Researcher: The starting design is an antibody Fv against the protein component of ribonuclease P from Bacteroidota. How does it sit?

Target: MVKKLTLGKEERLKSRKLIDQLFKEGRSFTVFPFRVYYLFPPAQAPRSNHALLQFGVGVSTRNFKHAVDRNRVKRLIREAYRLQKTPFQELVQSRRSPVAVFVIYTGKELPTYAVVSEKIAVILKRLIKTADEIPPSVA

Starting Fv: VH: QVQLVQSGAEVKKPGSSVKVSCKASGYTFTRYSTNWVRQAPGQGLEWMGEIALGNGKTYYNEKFKAKATITADKSTSTAYMELSSLRSEDTAVYYCARRRGGRVYGLKYWGQGTTVTVSS VL: DIQMTQSPSSLSASVGDRVTITCRASQDVRYRLNWYQQKPGKAPKLLIYYTLLQASGVPSRFSGSGSGTDFTFTISSLQPEDIATYFCQQSYGRLWTFGGGTKVEIK

Predicted starting complex, target first:
């Protein structure tokens, strides 16, 4: 069976409330040229239709004036995430604890896919290690 | 730092028993399972079982269920493994080990090993 | 029981060579696959966990890949201190099992 490497609506971090919470209360780290924010939100909606792992992407409007360029960068990041997320996604599923992640590109130039793919791999490995240090929400 | 210190080498006669100890330090003993792994001379590694004090359960590899009894003493942070009715094929190095963290991690922390030699 | 079939059982390579060891699980173990190094007379040392993560202090030349039933451990440039036996181990099932080991020697 070929694994589905999709990035569905339920996996995308779109809630403004949760994004605001992530920036106010979340933890962060840098894997240049990315800034990564993450949060293990409380289990307030046990019957949520959203996936346990939600992923959002941002691009600095300071460095990219045109929406077309920002959307190009976001597409590269989502593609790299989509192809590499599965080890982290499996971890989040096995823990049965929600996770919200937001990745911001802070570089000044349009990145190549090779650079994005490499850095997303590093980010995901760090997230796996970080998630394992946090007790499950039911614990 | 996390340490696992095992009792010393044992030379035993067939039919006797031995109890190997594993004293833990540098962490909350009851938050992590203590695992036992054996290695016969020139052979590979075999997982024997674990004691998970968080849920109060001991899990055994079926192969060793009649041979080994795994226990722990929370007050001294010490795990034990008793081997009964010793035979020459029980000659091996016995290790205690613990995961670094949650379920994603392998066995990061190992005791120095206890050599049990069974001979007449 | 989940059987782990490791190959080759032994190999010889020169310093600087790329070394590849494979491990096959009899059942899908997701990413719950670890790699250990063991030198004579010493306890095993965890090198790689969760298929692809390097344990703390492990040199970057050691890496792992795979998923499900097929896994690969790689030493990108073999060093003299890498002479050891290497074991894979699945931690998906309740009964953890190790591969038979791969003895790595320098030519």
């Amino acid at each position: 069976m070929v694994k589905k490497l999709t990035l569905g609506k339920e996996e995308r971090l779109k809630s403004r409330k949760l994004i605001d919470q992530l920036f106010k209360e979340g933890r962060s780290f840098t894997v240049f040229p990315f800034r990564v924010y993450y949060l293990f939100p409380p289990a307030q909606a046990p019957r949520s239709n959203h996936a346990l792992l939600q992923f959002g992407v941002g691009v600095s409007t300071r460095n990219f004036k045109h929406a077309v360029d920002r959307n190009r960068v976001k597409r590269l990041i989502r593609e790299a995430y989509r192809l590499q997320k599965t080890p982290f996604q499996e971890l989040v599923q096995s823990r049965r604890s929600p996770v919200a992640v937001f990745v911001i590109y802070t570089g000044k130039e349009l990145p190549t896919y090779a650079v994005v793919s490499e850095k997303i791999a590093v980010i995901l490995k760090r997230l796996i290690k970080t998630a394992d240090e946090i007790p499950p929400s039911v614990a | 730092q996390v340490q696992l210190v095992q009792s010393g080498a044992e030379v035993k006669k067939p039919g006797s028993s031995v109890k190997v100890s594993c004293k833990a330090s540098g962490y909350t003993f009851t938050r992590y399972s203590t695992n036992w792994v054996r290695q016969a001379p020139g052979q590979g590694l075999e997982w024997m079982g674990e004691i998970a004090l968080g849920n109060g359960k001991t899990y055994y590899n079926e192969k060793f269920k009649a041979k080994a009894t795994i226990t722990a003493d929370k007050s001294t942070s010490t795990a034990y493994m008793e081997l009964s009715s010793l035979r020459s094929e029980d000659t091996a190095v016995y290790y205690c080990a613990r995961r670094r963290g949650g379920r994603v991690y392998g066995l990061k922390y190992w005791g120095q090993g206890t050599t049990v030699t069974v001979s007449s | 029981d989940i059987q782990m079939t490791q190959s080759p059982s032994s190999l010889s390579a020169s310093v600087g060579d790329r070394v590849t060891i494979t491990c096959r699980a009899s059942q899908d173990v997701r990413y719950r696959l670890n790699w250990y190094q063991q030198k004579p007379g010493k306890a095993p040392k965890l090198l790689i966990y969760y298929t692809l993560l390097q344990a703390s202090g492990v040199p970057s030349r050691f890496s792992g890949s795979g998923s499900g039933t097929d896994f690969t451990f790689t030493i990108s440039s073999l060093q003299p201190e890498d002479i050891a036996t290497y074991f894979c181990q699945q931690s998906y099932g309740r009964l953890w099992t190790f591969g038979g080991g791969t003895k790595v020697e320098i030519k």

Modeller: The structures and outcomes here are all computed, not measured. Numbering is sequential along each chain; binder residues are marked VH or VL, and the rest are the target's.

In CDR-H3, VH G102, V104 and Y105 gather around target D132. In CDR-L1, VL R30, Y31 and R32 meet the helical stretch from T86 to S94. In CDR-L2, VL Y50, L52 and L53 lie across P87, K125, I128 and K129.

Researcher: True or false: VH G102Y with VL V29I would favor binding.

Modeller: True, as predicted, and this becomes the parent sequence. The glycine offers only a backbone hydrogen bond to D132. Tyrosine keeps it, adds another and lays its ring against E133, I134, P135 and P136. Neither residue at VL 29 makes steady contact, so the ring is the likelier cause.

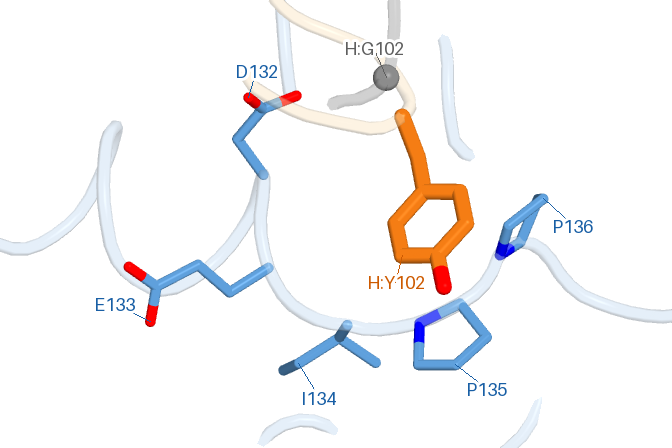
VH G102Y beside target D132 to P136, with the old side chain gray, the new one orange and target residues blue. These views use one predicted model apiece and draw its polar contacts as dashes; the text goes by what most predictions agree on, which may be fewer bonds.

Researcher: Which direction does binding move with VH V104L and VL L52F?

Modeller: Upward in the prediction, so both are carried forward. VH L104 retains valine's contacts with L91 and D132. VL F52 keeps P87 and K125 and also reaches I128, though VL Y50 loses a hydrogen bond to the L91 backbone. Larger nonpolar side chains may fill this surface better.

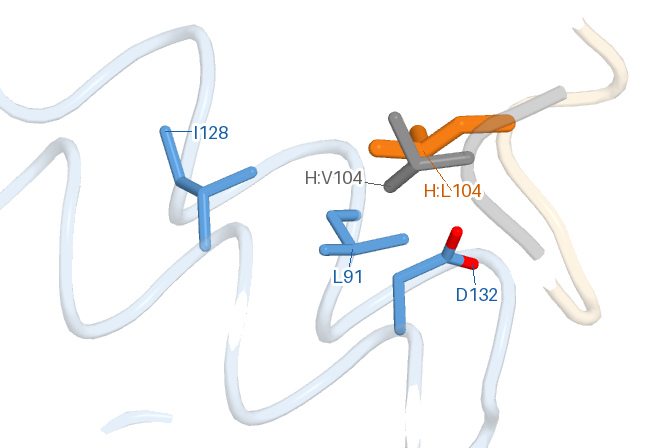
VH V104L with target L91, I128 and D132.

Researcher: What's the likely effect of VH Y102H with VL Y31G?

Modeller: A large predicted loss, so the parent stays. The tyrosines cover E133 to P136 and T86, P87 and E90 respectively. With one ring shrunk and the other removed, the model cannot place the Fv reliably, and neither mutation can be singled out.

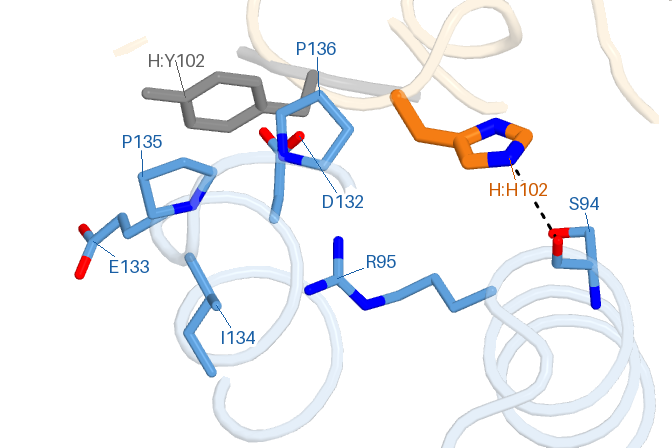
VH Y102H with target S94, R95 and D132 to P136.

Researcher: Describe how the VH Y102R, VL Y31R variant binds compared with the parent.

Modeller: Far more weakly, by prediction, and it is dropped. VH R102 holds a backbone bond to D132 but leaves E133 to P136. VL R31 keeps P87 and forms a salt bridge with E90, while VL R30 loses its own. Charge seems a poor substitute for these rings.

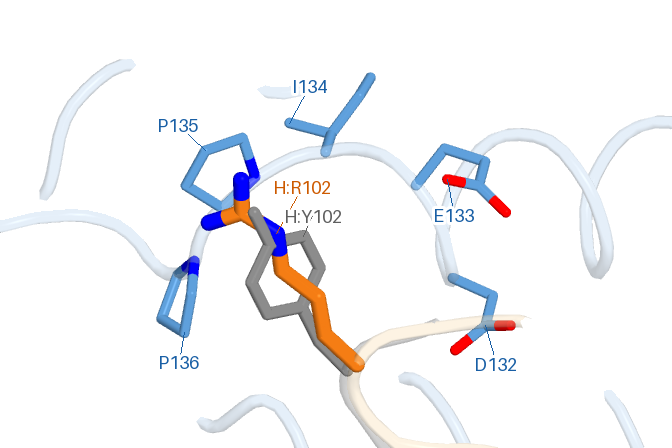
VH Y102R with target D132 to P136.

Researcher: Do VH Y102R and VH L104I strengthen the hold on the target?

Modeller: No, predicted binding gets weaker, and the parent stands. VH I104 preserves leucine's contacts and adds I128, but VH R102 only grazes D132. Losing the ring against the target loop is the more plausible cost.

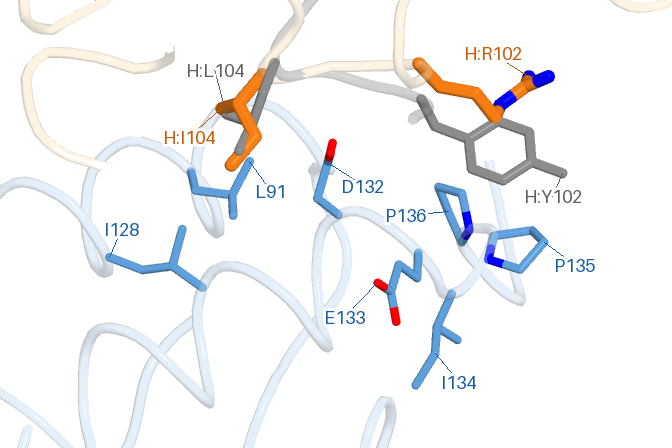
VH Y102R and L104I with target L91, I128 and D132 to P136.

Researcher: Predict the outcome of VH Y102G with VL Y31L on complex formation.

Modeller: It is predicted to be disfavored, so neither is kept. Glycine gives up the loop packing, and leucine touches P87 without reaching T86 or E90. The salt bridges from VH R100 to D132 and VL R30 to E90 also go.

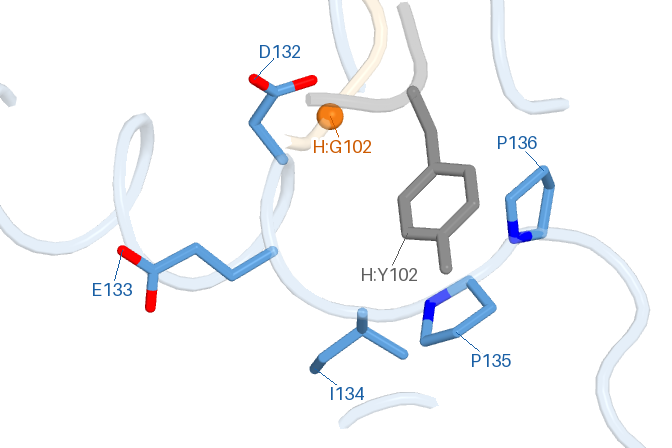
VH Y102G with target D132 to P136.

Researcher: True or false: VL R30Y with VL Y50W would favor binding.

Modeller: False; the model expects weaker binding, and the parent stays. VL Y30 rests against E90 but cannot form arginine's salt bridge. VL W50 keeps the hydrogen bond to the P87 backbone and the I128 contact, but trades packing against P87 for E90 and L91. Either the lost charge or the bulkier ring could be responsible.

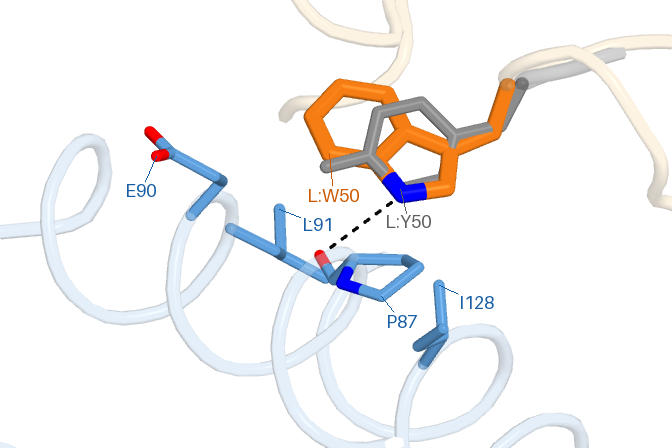
VL Y50W with target P87, E90, L91 and I128.

Researcher: Which way does binding move with VH G101K and VL F52D?

Modeller: Sharply downward in the model, so both are discarded. No dependable placement emerges. Aspartate puts a charge where phenylalanine covers P87, K125 and I128, and lysine replaces a flexible glycine that just brushes D132. Either could upset the fit.

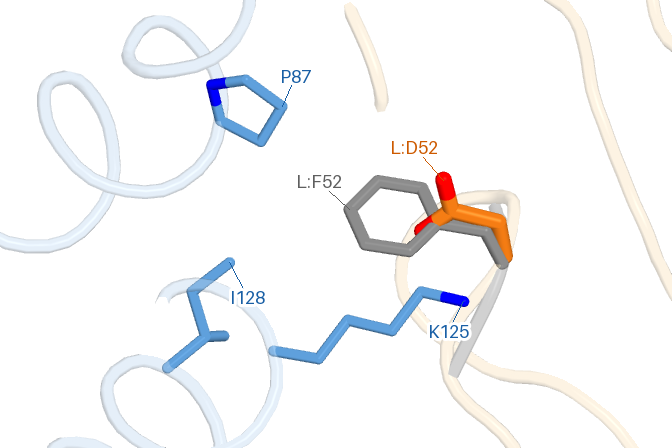
VL F52D, laid onto the parent's pose, with target P87, K125 and I128.

Researcher: What's the likely effect of VH R103I with VL Y31H?

Modeller: No real change is predicted, and the parent remains. Like arginine, VH I103 lies against L91, R95 and P136, which suggests the charge is dispensable. VL H31 loses T86 but keeps P87 and hydrogen-bonds to E90, as the VL R30 salt bridge disappears.

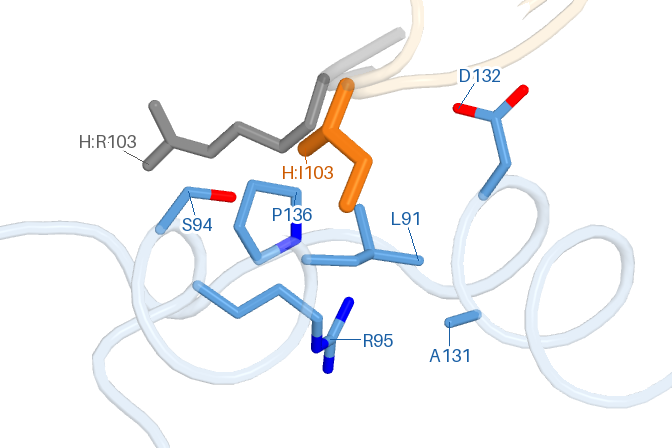
VH R103I with target L91, S94, R95, A131, D132 and P136.

Researcher: How does the VL R32Q, VL Y50I variant compare with the parent?

Modeller: It is predicted to bind much more weakly and is set aside. Neither new residue makes steady contact. VL R32 only skims S94 in the parent, whereas VL Y50 bonds to the P87 backbone and packs against P87 and I128, so the tyrosine is probably the greater loss.

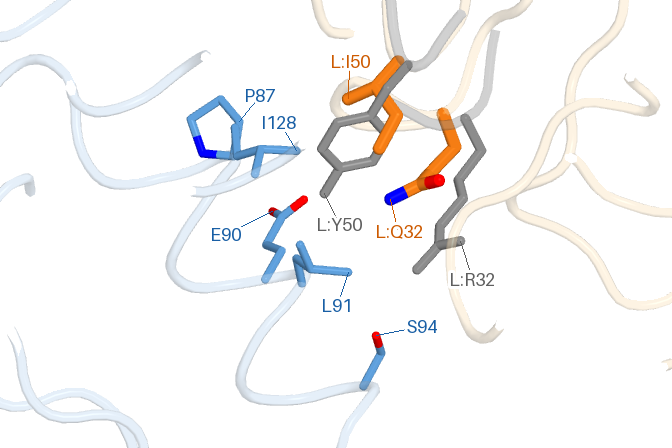
VL Y50I and R32Q with target P87, E90, L91, S94 and I128.

Researcher: Do VH R103S and VH L104R strengthen the hold?

Modeller: No, predicted binding stays roughly level, so the parent is unchanged. Serine keeps the backbone bond to D132 but gives up L91, R95 and P136, and VH R104 loses leucine's hold on L91 and D132. The loop appears to compensate: VH G101 bonds to D132, and VH Y105 meets L91 and the I128 backbone.

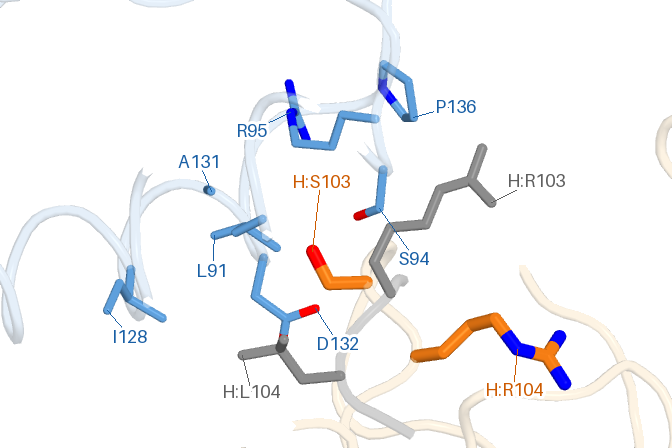
VH R103S and L104R with target L91, S94, R95, I128, A131, D132 and P136.

Researcher: Predict how VH Y102F with VL Y49R affects complex formation.

Modeller: It is predicted to be essentially unaffected, and neither is adopted. Phenylalanine reproduces tyrosine's contacts, suggesting the ring matters more than the hydroxyl. In the framework, VL Y49 hardly reaches K129; arginine there forms a salt bridge with D132, but VH R100 loses its own.

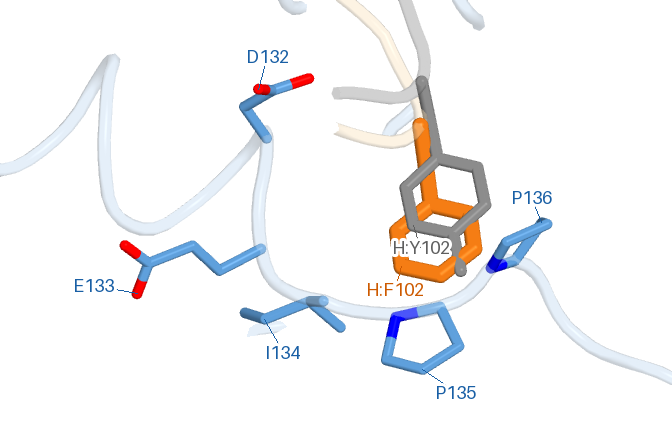
VH Y102F with target D132 to P136.

Researcher: True or false: VH R103Y with VH Y105K would favor binding.

Modeller: True, the model predicts, making this the new parent. VH Y103 keeps arginine's contacts with L91, R95 and P136 and adds packing against D132. It also removes a positive charge beside R95, though the roughly neutral isoleucine and serine variants do too, so the ring may be what helps. Neither residue at VH 105 makes steady contact, yet an indirect effect is possible. The VL R30 salt bridge is lost.

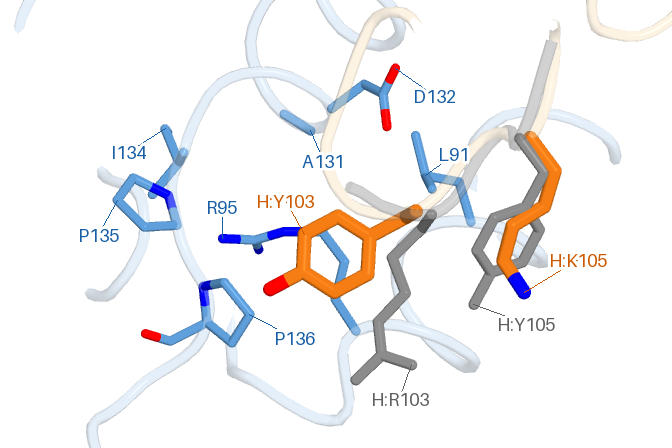
VH R103Y and Y105K with target L91, R95, A131, D132 and I134 to P136.

Researcher: Which direction does binding move with VL Q54D and VL W96Y?

Modeller: It stays about flat in the prediction, so the parent holds. VL D54 keeps glutamine's backbone bond to K129 and adds a salt bridge, perhaps worth little given the cost of shedding water. Neither ring at VL 96 steadily touches the target.

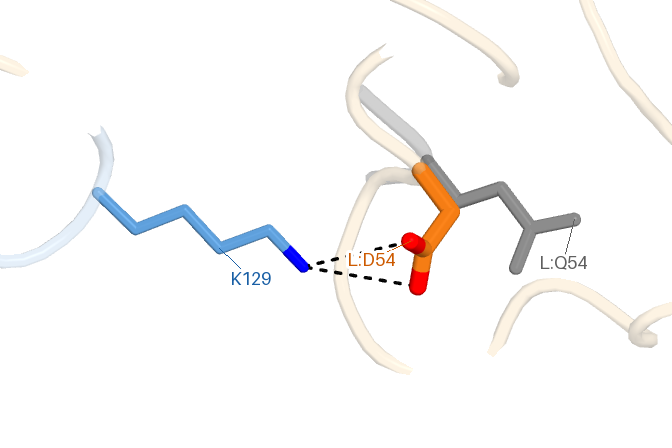
VL Q54D with target K129.

Researcher: What's the likely effect of VL R30H with VL L53E?

Modeller: Little predicted change, and neither is retained. Histidine hydrogen-bonds to E90, which arginine now scarcely reaches. Glutamate keeps leucine's contacts with K125 and I128 but loses K129, and forms no salt bridge with either lysine.

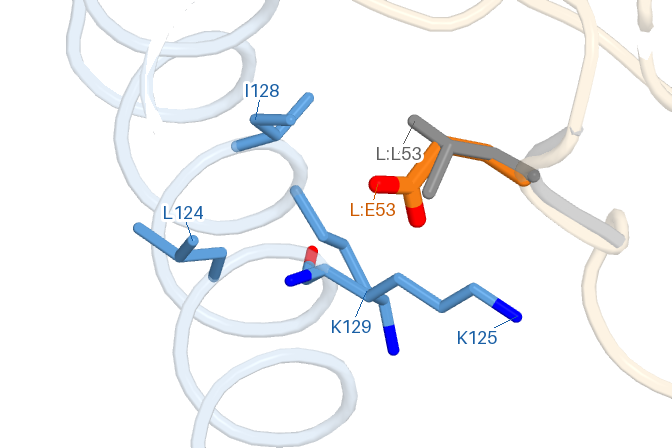
VL L53E with target L124, K125, I128 and K129.

Researcher: Describe how the VL R30Y, VL Y31F variant binds.

Modeller: About as the parent does, by prediction, so the parent stays. VL Y30 settles against E90, and VL F31 covers T86, P87 and E90 as tyrosine does, so that hydroxyl looks dispensable. Tolerance of VL Y30 hints that tryptophan causes the loss in the VL Y50W step, although the parent differs.

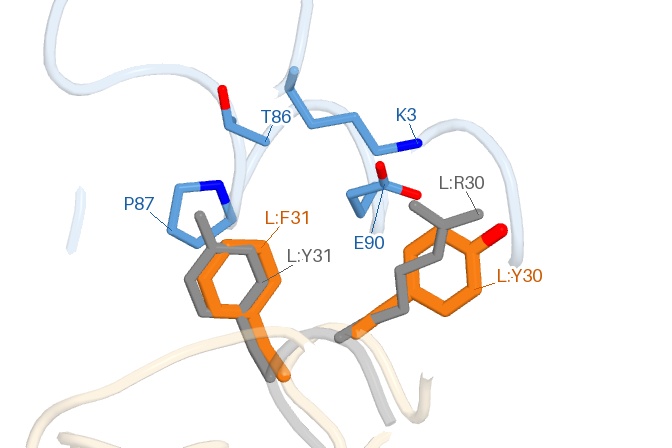
VL Y31F and R30Y with target K3, T86, P87 and E90.

Researcher: Which design is best overall, and what does this target want?

Modeller: The best carries VH G102Y, R103Y, V104L and Y105K with VL V29I and L52F. It is predicted to bind far better than the start, with a confidently modelled interface.

Final Fv: VH: QVQLVQSGAEVKKPGSSVKVSCKASGYTFTRYSTNWVRQAPGQGLEWMGEIALGNGKTYYNEKFKAKATITADKSTSTAYMELSSLRSEDTAVYYCARRRGYYLKGLKYWGQGTTVTVSS VL: DIQMTQSPSSLSASVGDRVTITCRASQDIRYRLNWYQQKPGKAPKLLIYYTFLQASGVPSRFSGSGSGTDFTFTISSLQPEDIATYFCQQSYGRLWTFGGGTKVEIK

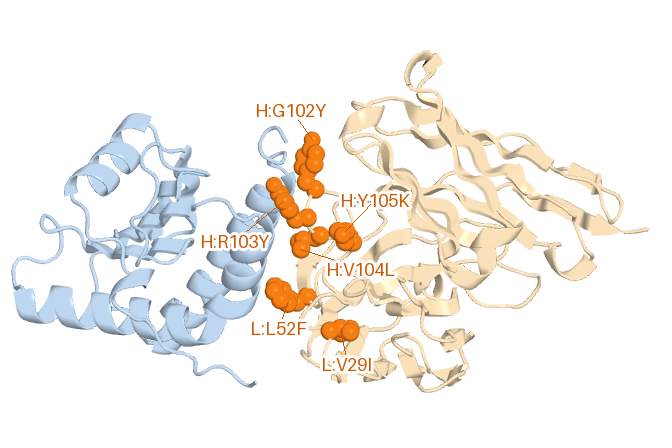
The final complex, with the target pale blue, the binder pale orange and side chains that differ from the start as orange spheres.

The predictions favor CDR-H3 backbone hydrogen bonds to D132, supported by VH R100 pairing with D132 and E133. They favor tyrosine or phenylalanine at VH 102 against E133 to P136, and tyrosine at VH 103 with leucine at VH 104 beside L91, though those two positions tolerate more. Around P87 and I128, they favor a ring at VL 31, tyrosine at VL 50 and a large nonpolar side chain at VL 52.

Since the mutations come in pairs, individual credit is uncertain. Still, the predictions argue against glycine or arginine at VH 102, replacing VL Y50, and combining charges at VH 101 and VL 52. New salt bridges bring no predicted gain; covering the target's prolines and nearby nonpolar surface with rings looks more rewarding.